Researcher: The target is a DUF4296 domain-containing protein from Flavobacterium: MKKFIAIGLLLLFVSCRQGNAVEKPGKLIEREKMADILYDLSLLQAIRSQSPNTLRDENVDPQQYIYKKYAIDSITLAQNHKYYASKLEEYAKIQEEVKARVQARIKENEPKKDIKK

The starting binder is a nanobody: EVQLQASGGGLVQAGGSLRLSCAASGRTSGIYYTAWFRQAPGKEREFVTAIDVVLGSTSYTDSVKGRFTISRDNAKNTVYLEMNSLKPEDTAVYYCATMGIPLASGVPRPDKYDYWGQGTQVTVSS

This is the structural model for those sequences.
């Protein structure tokens, strides 16, 4: 009885330490804001891949642009990305949202016929 | 969704000054680029000036360079247009407009902007 309890506790402890749990960041970025950041990075990367010299007026690294926009540093962004990526179901939903937003934005870059004001 | 409120227009004599404001509310985190356009009666809407609200870089149409200054206050989600040495030719309805990250170089055409303010009338008398 006591030996089986100790073994069970050890297995649970080892499972938790094997990197299945990611600590909450000291500066948590809200889910909506995290989705916005991922959208912006995905869009900027797509622009660089298709037109590497087409970023407006300035030769600015996409990550540096985002750090300035959101007033965050690289450590904060990396910690938050690791945290959200560890939540597999939630992260998959965020990624689908981001994908859909990027596709819609690229489609809207075509000439518009019914501009509403 | 973003709402834009353009204000600060009025009637001034030639040589006078006005300061326009474009206040944004709603989901403002998607705003990267803000521009002022103007439209005189019977004419197409024309570009006046713009600012990258992240980097602060600006552009101006030639006819307003040296007279108009665009600026931002990101804490208030507001862009300003300071208009000095006004001429009768500056008479128009002034519209502010915003968009996300520009996908091409150059001044974006009006159909690229996602949100528009209702406009504010500027009238410059002789």
């Amino acid at each position: 009885m006591k030996k089986f309890i100790a073994i069970g506790l050890l297995l649970l402890f080892v499972s938790c330490r094997q990197g299945n749990a990611v600590e909450k960041p000291g500066k948590l970025i809200e889910r909506e804001k995290m989705a916005d950041i991922l959208y912006d990075l995905s869009l900027l990367q797509a622009i660089r891949s298709q037109s590497p010299n087409t970023l407006r007026d300035e030769n600015v690294d996409p990550q540096q642009y985002i750090y300035k926009k959101y007033a965050i540093d690289s450590i904060t962004l990396a910690q938050n990305h690791k945290y959200y990526a560890s939540k597999l179901e939630e992260y998959a939903k965020i990624q689908e949202e981001v994908k859909a937003r990027v596709q819609a934005r690229i489609k809207e870059n075509e000439p518009k016929k019914d501009i509403k004001k | 969704e973003v709402q834009l409120q353009a204000s600060g227009g009025g009637l001034v004599q030639a040589g006078g000054s006005l300061r326009l404001s474009c206040a944004a509310s709603g989901r403002t985190s998607g705003i990267y680029y803000t521009a002022w356009f103007r439209q005189a009666p019977g004419k197409e809407r024309e570009f006046v000036t713009a600012i990258d609200v992240v980097l602060g870089s600006t552009s101006y149409t030639d006819s307003v360079k040296g007279r108009f200054t665009i600026s931002r206050d990101n804490a208030k989600n507001t862009v300003y247009l300071e208009m000095n040495s006004l001429k009768p030719e500056d008479t128009a309805v002034y519209y502010c407009a915003t968009m996300g990250i520009p996908l091409a170089s150059g001044v974006p055409r009006p159909d690229k902007y996602d949100y528009w303010g209702q406009g504010t009338q500027v009238t410059v008398s002789s």

How does it sit?

Modeller: Against a largely helical surface. Numbering each chain sequentially, the binder's CDR1 meets target D36, D40 and K69, and its CDR2 rests on target Y65. In CDR3, binder I101 and L103 cover the hydrophobic target residues L43, L44 and I47. All structures and binding effects here are computed, and none has been tested experimentally.

Researcher: Binder V53 in CDR2 has no steady contact, while I101 packs against target D40, L43 and L44. Before I order V53T+I101F, is it predicted to hurt binding?

Modeller: Yes, binding suffers. The candidate has no reliable pose, and this pair alone cannot show which swap is responsible.

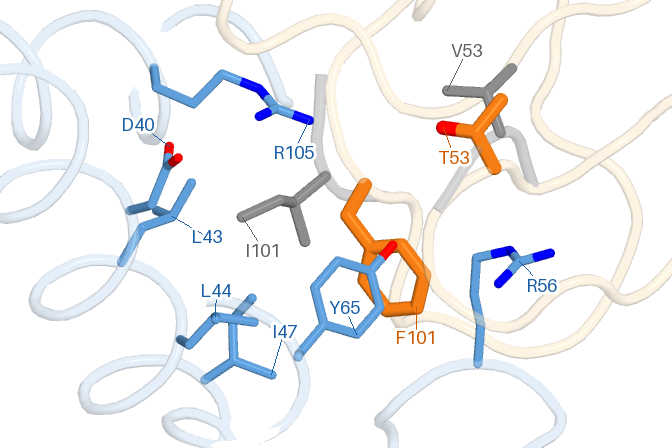
V53T+I101F laid onto the earlier pose near target L43, L44 and I47, with old side chains gray, new ones orange and target residues blue. These views use one predicted model apiece and draw its polar contacts as dashes; the text counts only contacts that most of the models share.

Researcher: Take I101F alone, at that same hydrophobic patch. Tighter, looser or the same?

Modeller: Looser in the prediction, again without a dependable pose. The larger, rigid ring may not fit the way isoleucine does in this loop.

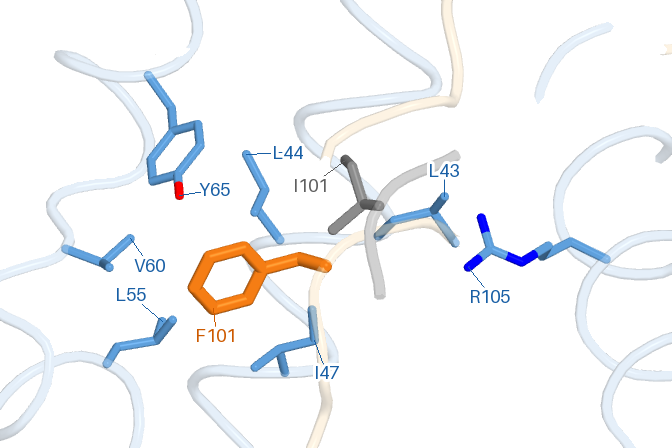
I101F with target L43, L44, I47 and Y65.

Researcher: Binder I31 in CDR1 makes a backbone hydrogen bond with target K69. Is binding preserved with I31L?

Modeller: No, predicted binding drops and the placement becomes uncertain. Leucine has the same backbone, so that contact doesn't explain it; moving the side chain's branch might alter the loop.

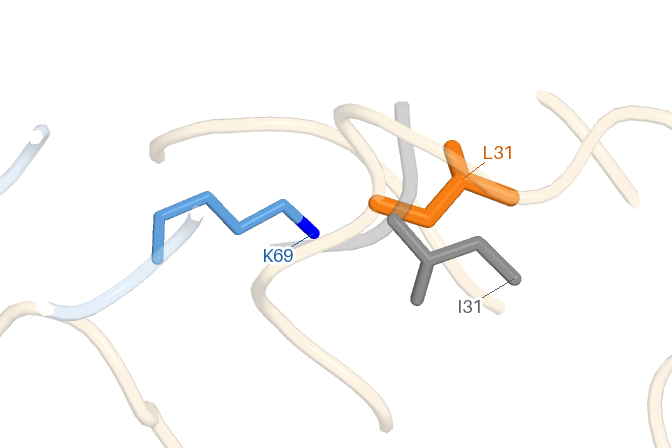
I31L laid onto the earlier pose beside target K69.

Researcher: Binder S29 hydrogen-bonds to target D36 and K69, and K112 in CDR3 to the backbone of target N109. Will the target be held less tightly after S29G+K112P?

Modeller: Yes, that is the prediction, with no clear pose. Both swaps remove polar side chains and change backbone flexibility, so either could be responsible.

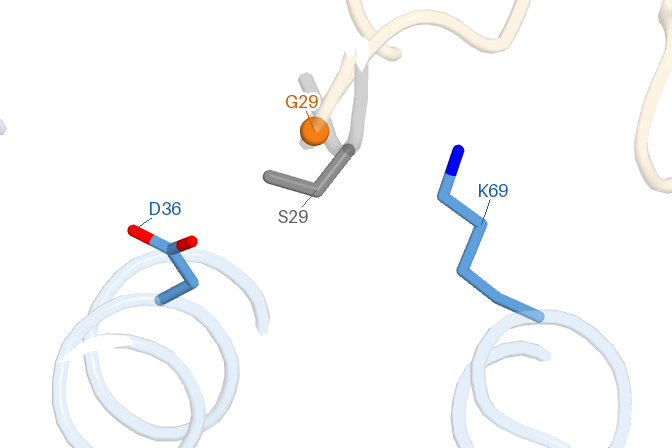
S29G laid onto the earlier pose near target D36 and K69.

Researcher: Binder R27 forms salt bridges with target E32 and D36, and V54 packs against target Y65, K68 and K69. True or false: R27Q+V54A binds less well than our reference, the best design so far.

Modeller: True, as modelled, and its position is unresolved. Losing the charge, the packing or both could account for it.

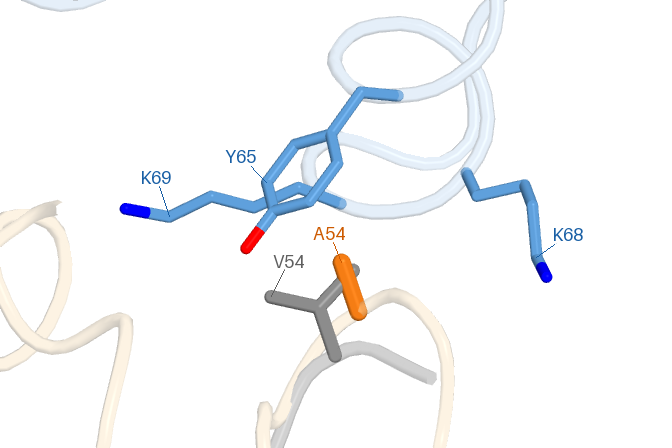
V54A with target Y65, K68 and K69.

Researcher: Before V54F goes on the order sheet, does replacing just that valine against target Y65 and the lysines hurt?

Modeller: Yes, predicted binding suffers, and no convincing pose emerges. A phenyl ring may be too bulky there.

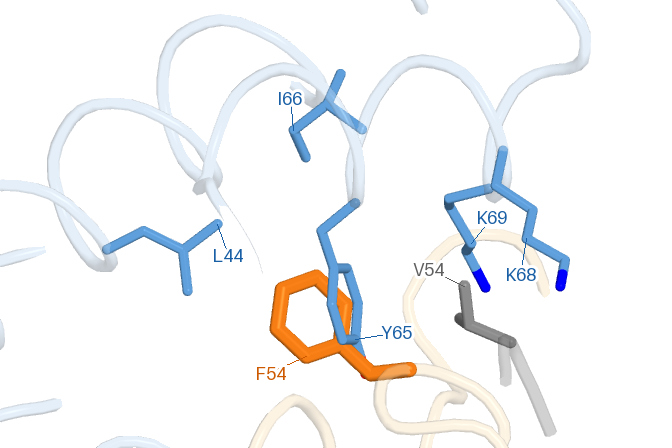
V54F laid onto the earlier pose near target Y65, K68 and K69.

Researcher: Binder Y32 hydrogen-bonds to target D40 and packs against Y65 and K69, while binder I101 covers target L43 and L44. Your verdict on Y32D+I101T?

Modeller: Computed to be looser, with no trustworthy placement. Aspartate could repel target D40, and threonine offers the leucines less hydrophobic surface, but the effects aren't separated.

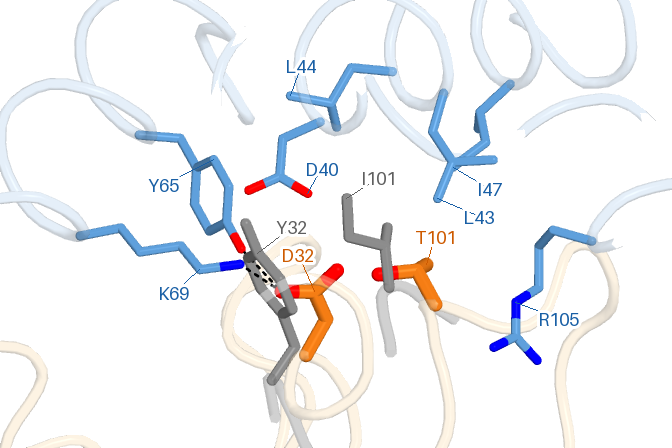
Y32D+I101T with target D40, L43, L44 and Y65.

Researcher: Back to binder V54, beside target K68 and K69. Is binding preserved with V54E?

Modeller: No, it is predicted to fall, and the pose is doubtful despite the complementary charge. Together with the alanine and phenylalanine candidates, this suggests the spot suits a compact, branched hydrophobe.

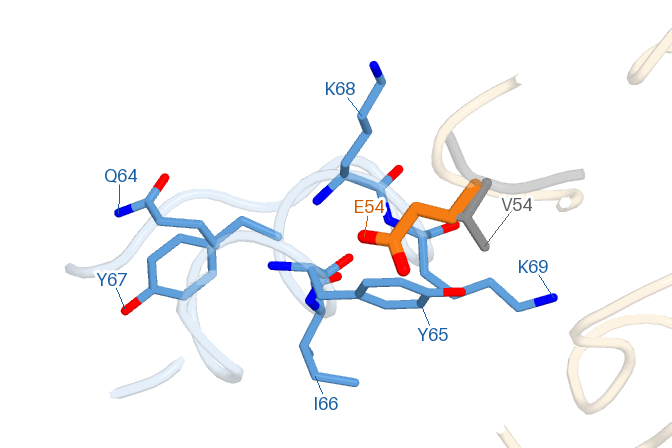
V54E laid onto the earlier pose near target Y65, K68 and K69.

Researcher: Binder I101 sits on the target's leucines, and G106 in CDR3 has no steady contact. Will I101F+G106R hold less tightly?

Modeller: No, more tightly in the prediction, so it becomes the reference. The pose shifts: binder F101 packs against target I47, R105, I106 and N109, and binder P102 gains target L44 and I47, while CDR1 loses some contact with target K69. Binder R106 has no steady partner, yet I101F did worse without it. Perhaps replacing the flexible glycine shapes the loop to accommodate the ring.

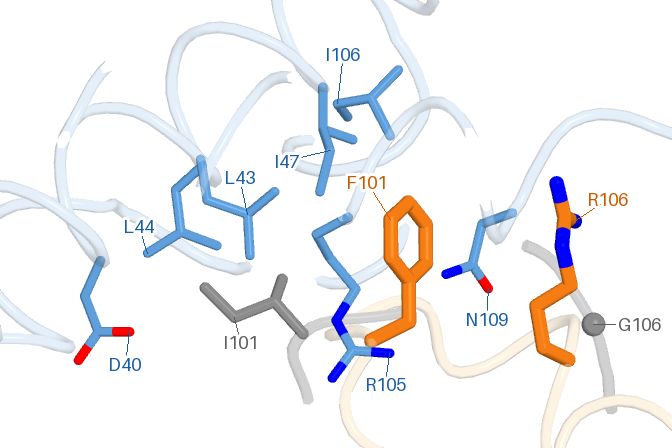
I101F+G106R with target I47, R105, I106 and N109.

Researcher: Binder R27 now pairs with target D36, near the like-charged target R101. Binder A104 in CDR3 packs against target E58 and makes a backbone hydrogen bond with it. True or false: R27L+A104V falls behind the reference.

Modeller: True, predicted binding is far weaker, with no settled pose. Leucine cannot form the salt bridge, and valine may crowd target E58; either could matter.

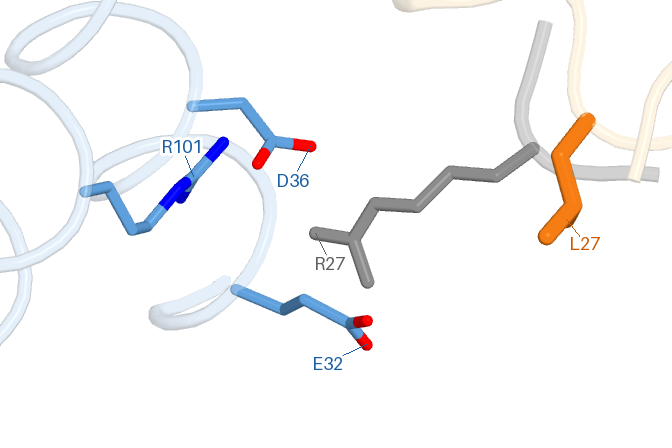
R27L with target E32, D36 and R101.

Researcher: Binder Y32 now hydrogen-bonds to target D40 and packs against target L43 and Y65. Before I order Y32L, does it hurt?

Modeller: Yes, badly in the prediction, and the binder can't be placed reliably. Like aspartate earlier, leucine lacks the ring and hydroxyl that probably let tyrosine pack and donate a hydrogen bond at once.

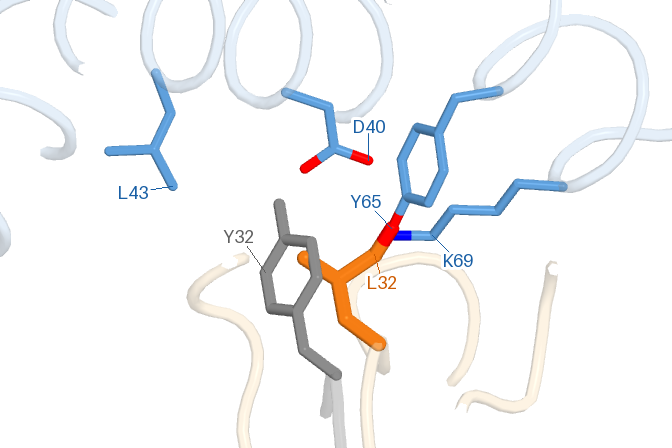
Y32L with target D40, L43, Y65 and K69.

Researcher: Binder A104 lies against target E58, and R109 in CDR3 has no steady contact. Tighter, looser or the same for A104K+R109L?

Modeller: Tighter, as computed, and both swaps enter the reference. Binder K104 only grazes target S51 and T54, and L109 has no steady partner. The pose shifts, with binder Y32 trading target D40 for E58, which binder Y33 also hydrogen-bonds to. The gain may come from that rearrangement, but neither swap can be credited alone.

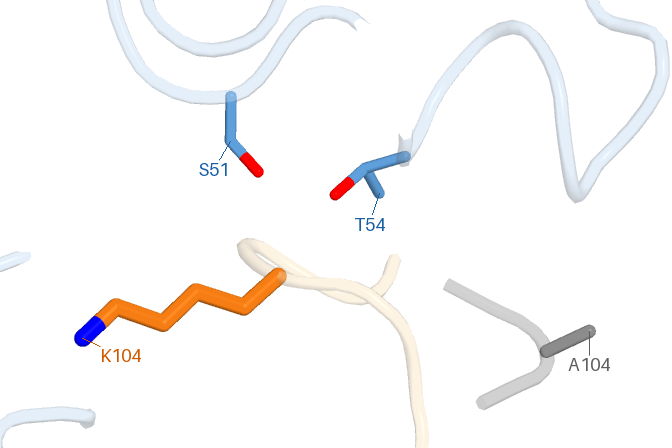
A104K near target S51 and T54, with the old binder laid onto the new pose.

Researcher: Binder Y33 in CDR1 has that bond to target E58, and D111 in CDR3 packs against target I115. Is binding preserved with Y33N+D111W?

Modeller: No, the prediction is weaker. Neither new residue keeps a steady contact. The pose moves, returning binder Y32 to target D40 and taking binder F101 off target L44 and L55. Either swap may have unsettled the arrangement around target E58.

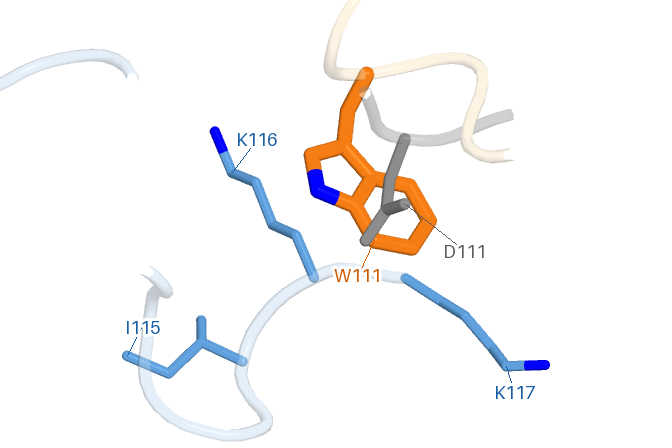
D111W with target I115, K116 and K117.

Researcher: Binder D52 in CDR2 began hydrogen-bonded to target Y65 but now has no steady contact. Will D52N bind less tightly?

Modeller: No, it is predicted to bind far more tightly and becomes the reference. Binder N52 has no steady contact either, and binder Y33 loses its bond and packing with target E58, so contacts don't explain the gain. Removing a negative charge might help the loops settle or ease longer-range repulsion.

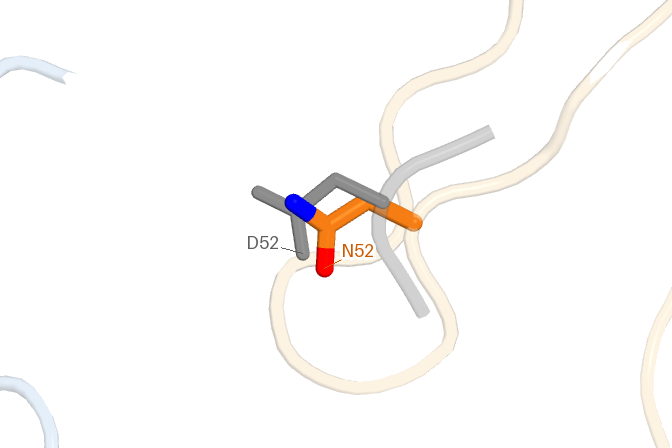
D52N, with no target residue close enough to be drawn.

Researcher: Binder L55 in CDR2 packs against target K68. True or false: L55S binds less well than the reference.

Modeller: True, and by a wide predicted margin. Serine hardly reaches target K68. Leucine probably covers the lysine's hydrocarbon stretch, which a short polar side chain cannot do.

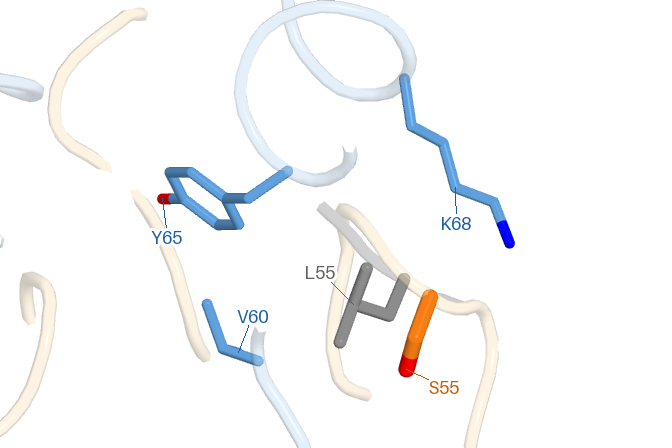
L55S with target V60, Y65 and K68.

Researcher: Binder Y33 now only brushes target E58. Before I order Y33G, does it hurt?

Modeller: Yes, predicted binding suffers greatly. Glycine makes no steady contact and the pose shifts: binder Y32 leaves target E58 for D40, and binder F101 loses target L44. The asparagine candidate showed those changes too, suggesting that Y33 holds its neighbours in place.

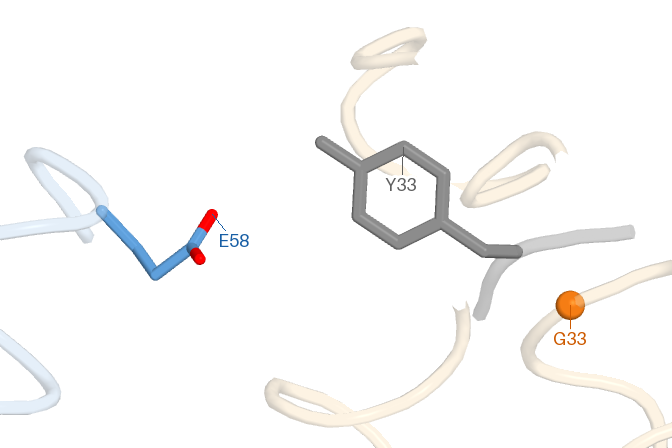
Y33G with target E58.

Researcher: Which design is best overall?

Modeller: The one carrying D52N+I101F+A104K+G106R+R109L. It has a confidently modelled interface and is predicted to bind far better than the start.

Its sequence is: EVQLQASGGGLVQAGGSLRLSCAASGRTSGIYYTAWFRQAPGKEREFVTAINVVLGSTSYTDSVKGRFTISRDNAKNTVYLEMNSLKPEDTAVYYCATMGFPLKSRVPLPDKYDYWGQGTQVTVSS

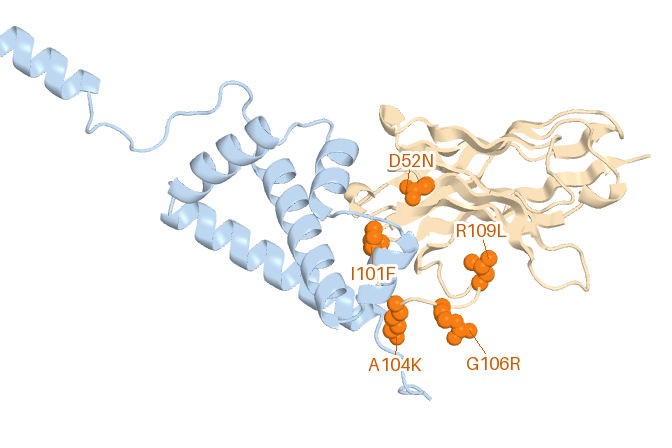
The final complex, with the target pale blue, the binder pale orange and side chains that differ from the start as orange spheres.

Researcher: What does this target want from a binder?

Modeller: The predictions favor a hydrophobic CDR3 core. Binder F101, in a loop that also carries R106, packs against target L44, I47, L55, V60 and Y65. Binder L103 covers target L43 and I47, and P102 rests on target T54 and E58.

Around that core, they favor a positive binder R27 for target D36, and a tyrosine at binder 32 to pack on target Y65 and hydrogen-bond to E58. CDR2 does best with compact V54 against target Y65 and K69, and hydrophobic L55 against target K68. Positions with little direct contact count too: neutral N52, aromatic Y33, and K104 with L109 as a pair.

They argue against shrinking binder Y32, Y33 or L55, putting bulk or negative charge at binder 54, and introducing F101 without the accompanying loop change.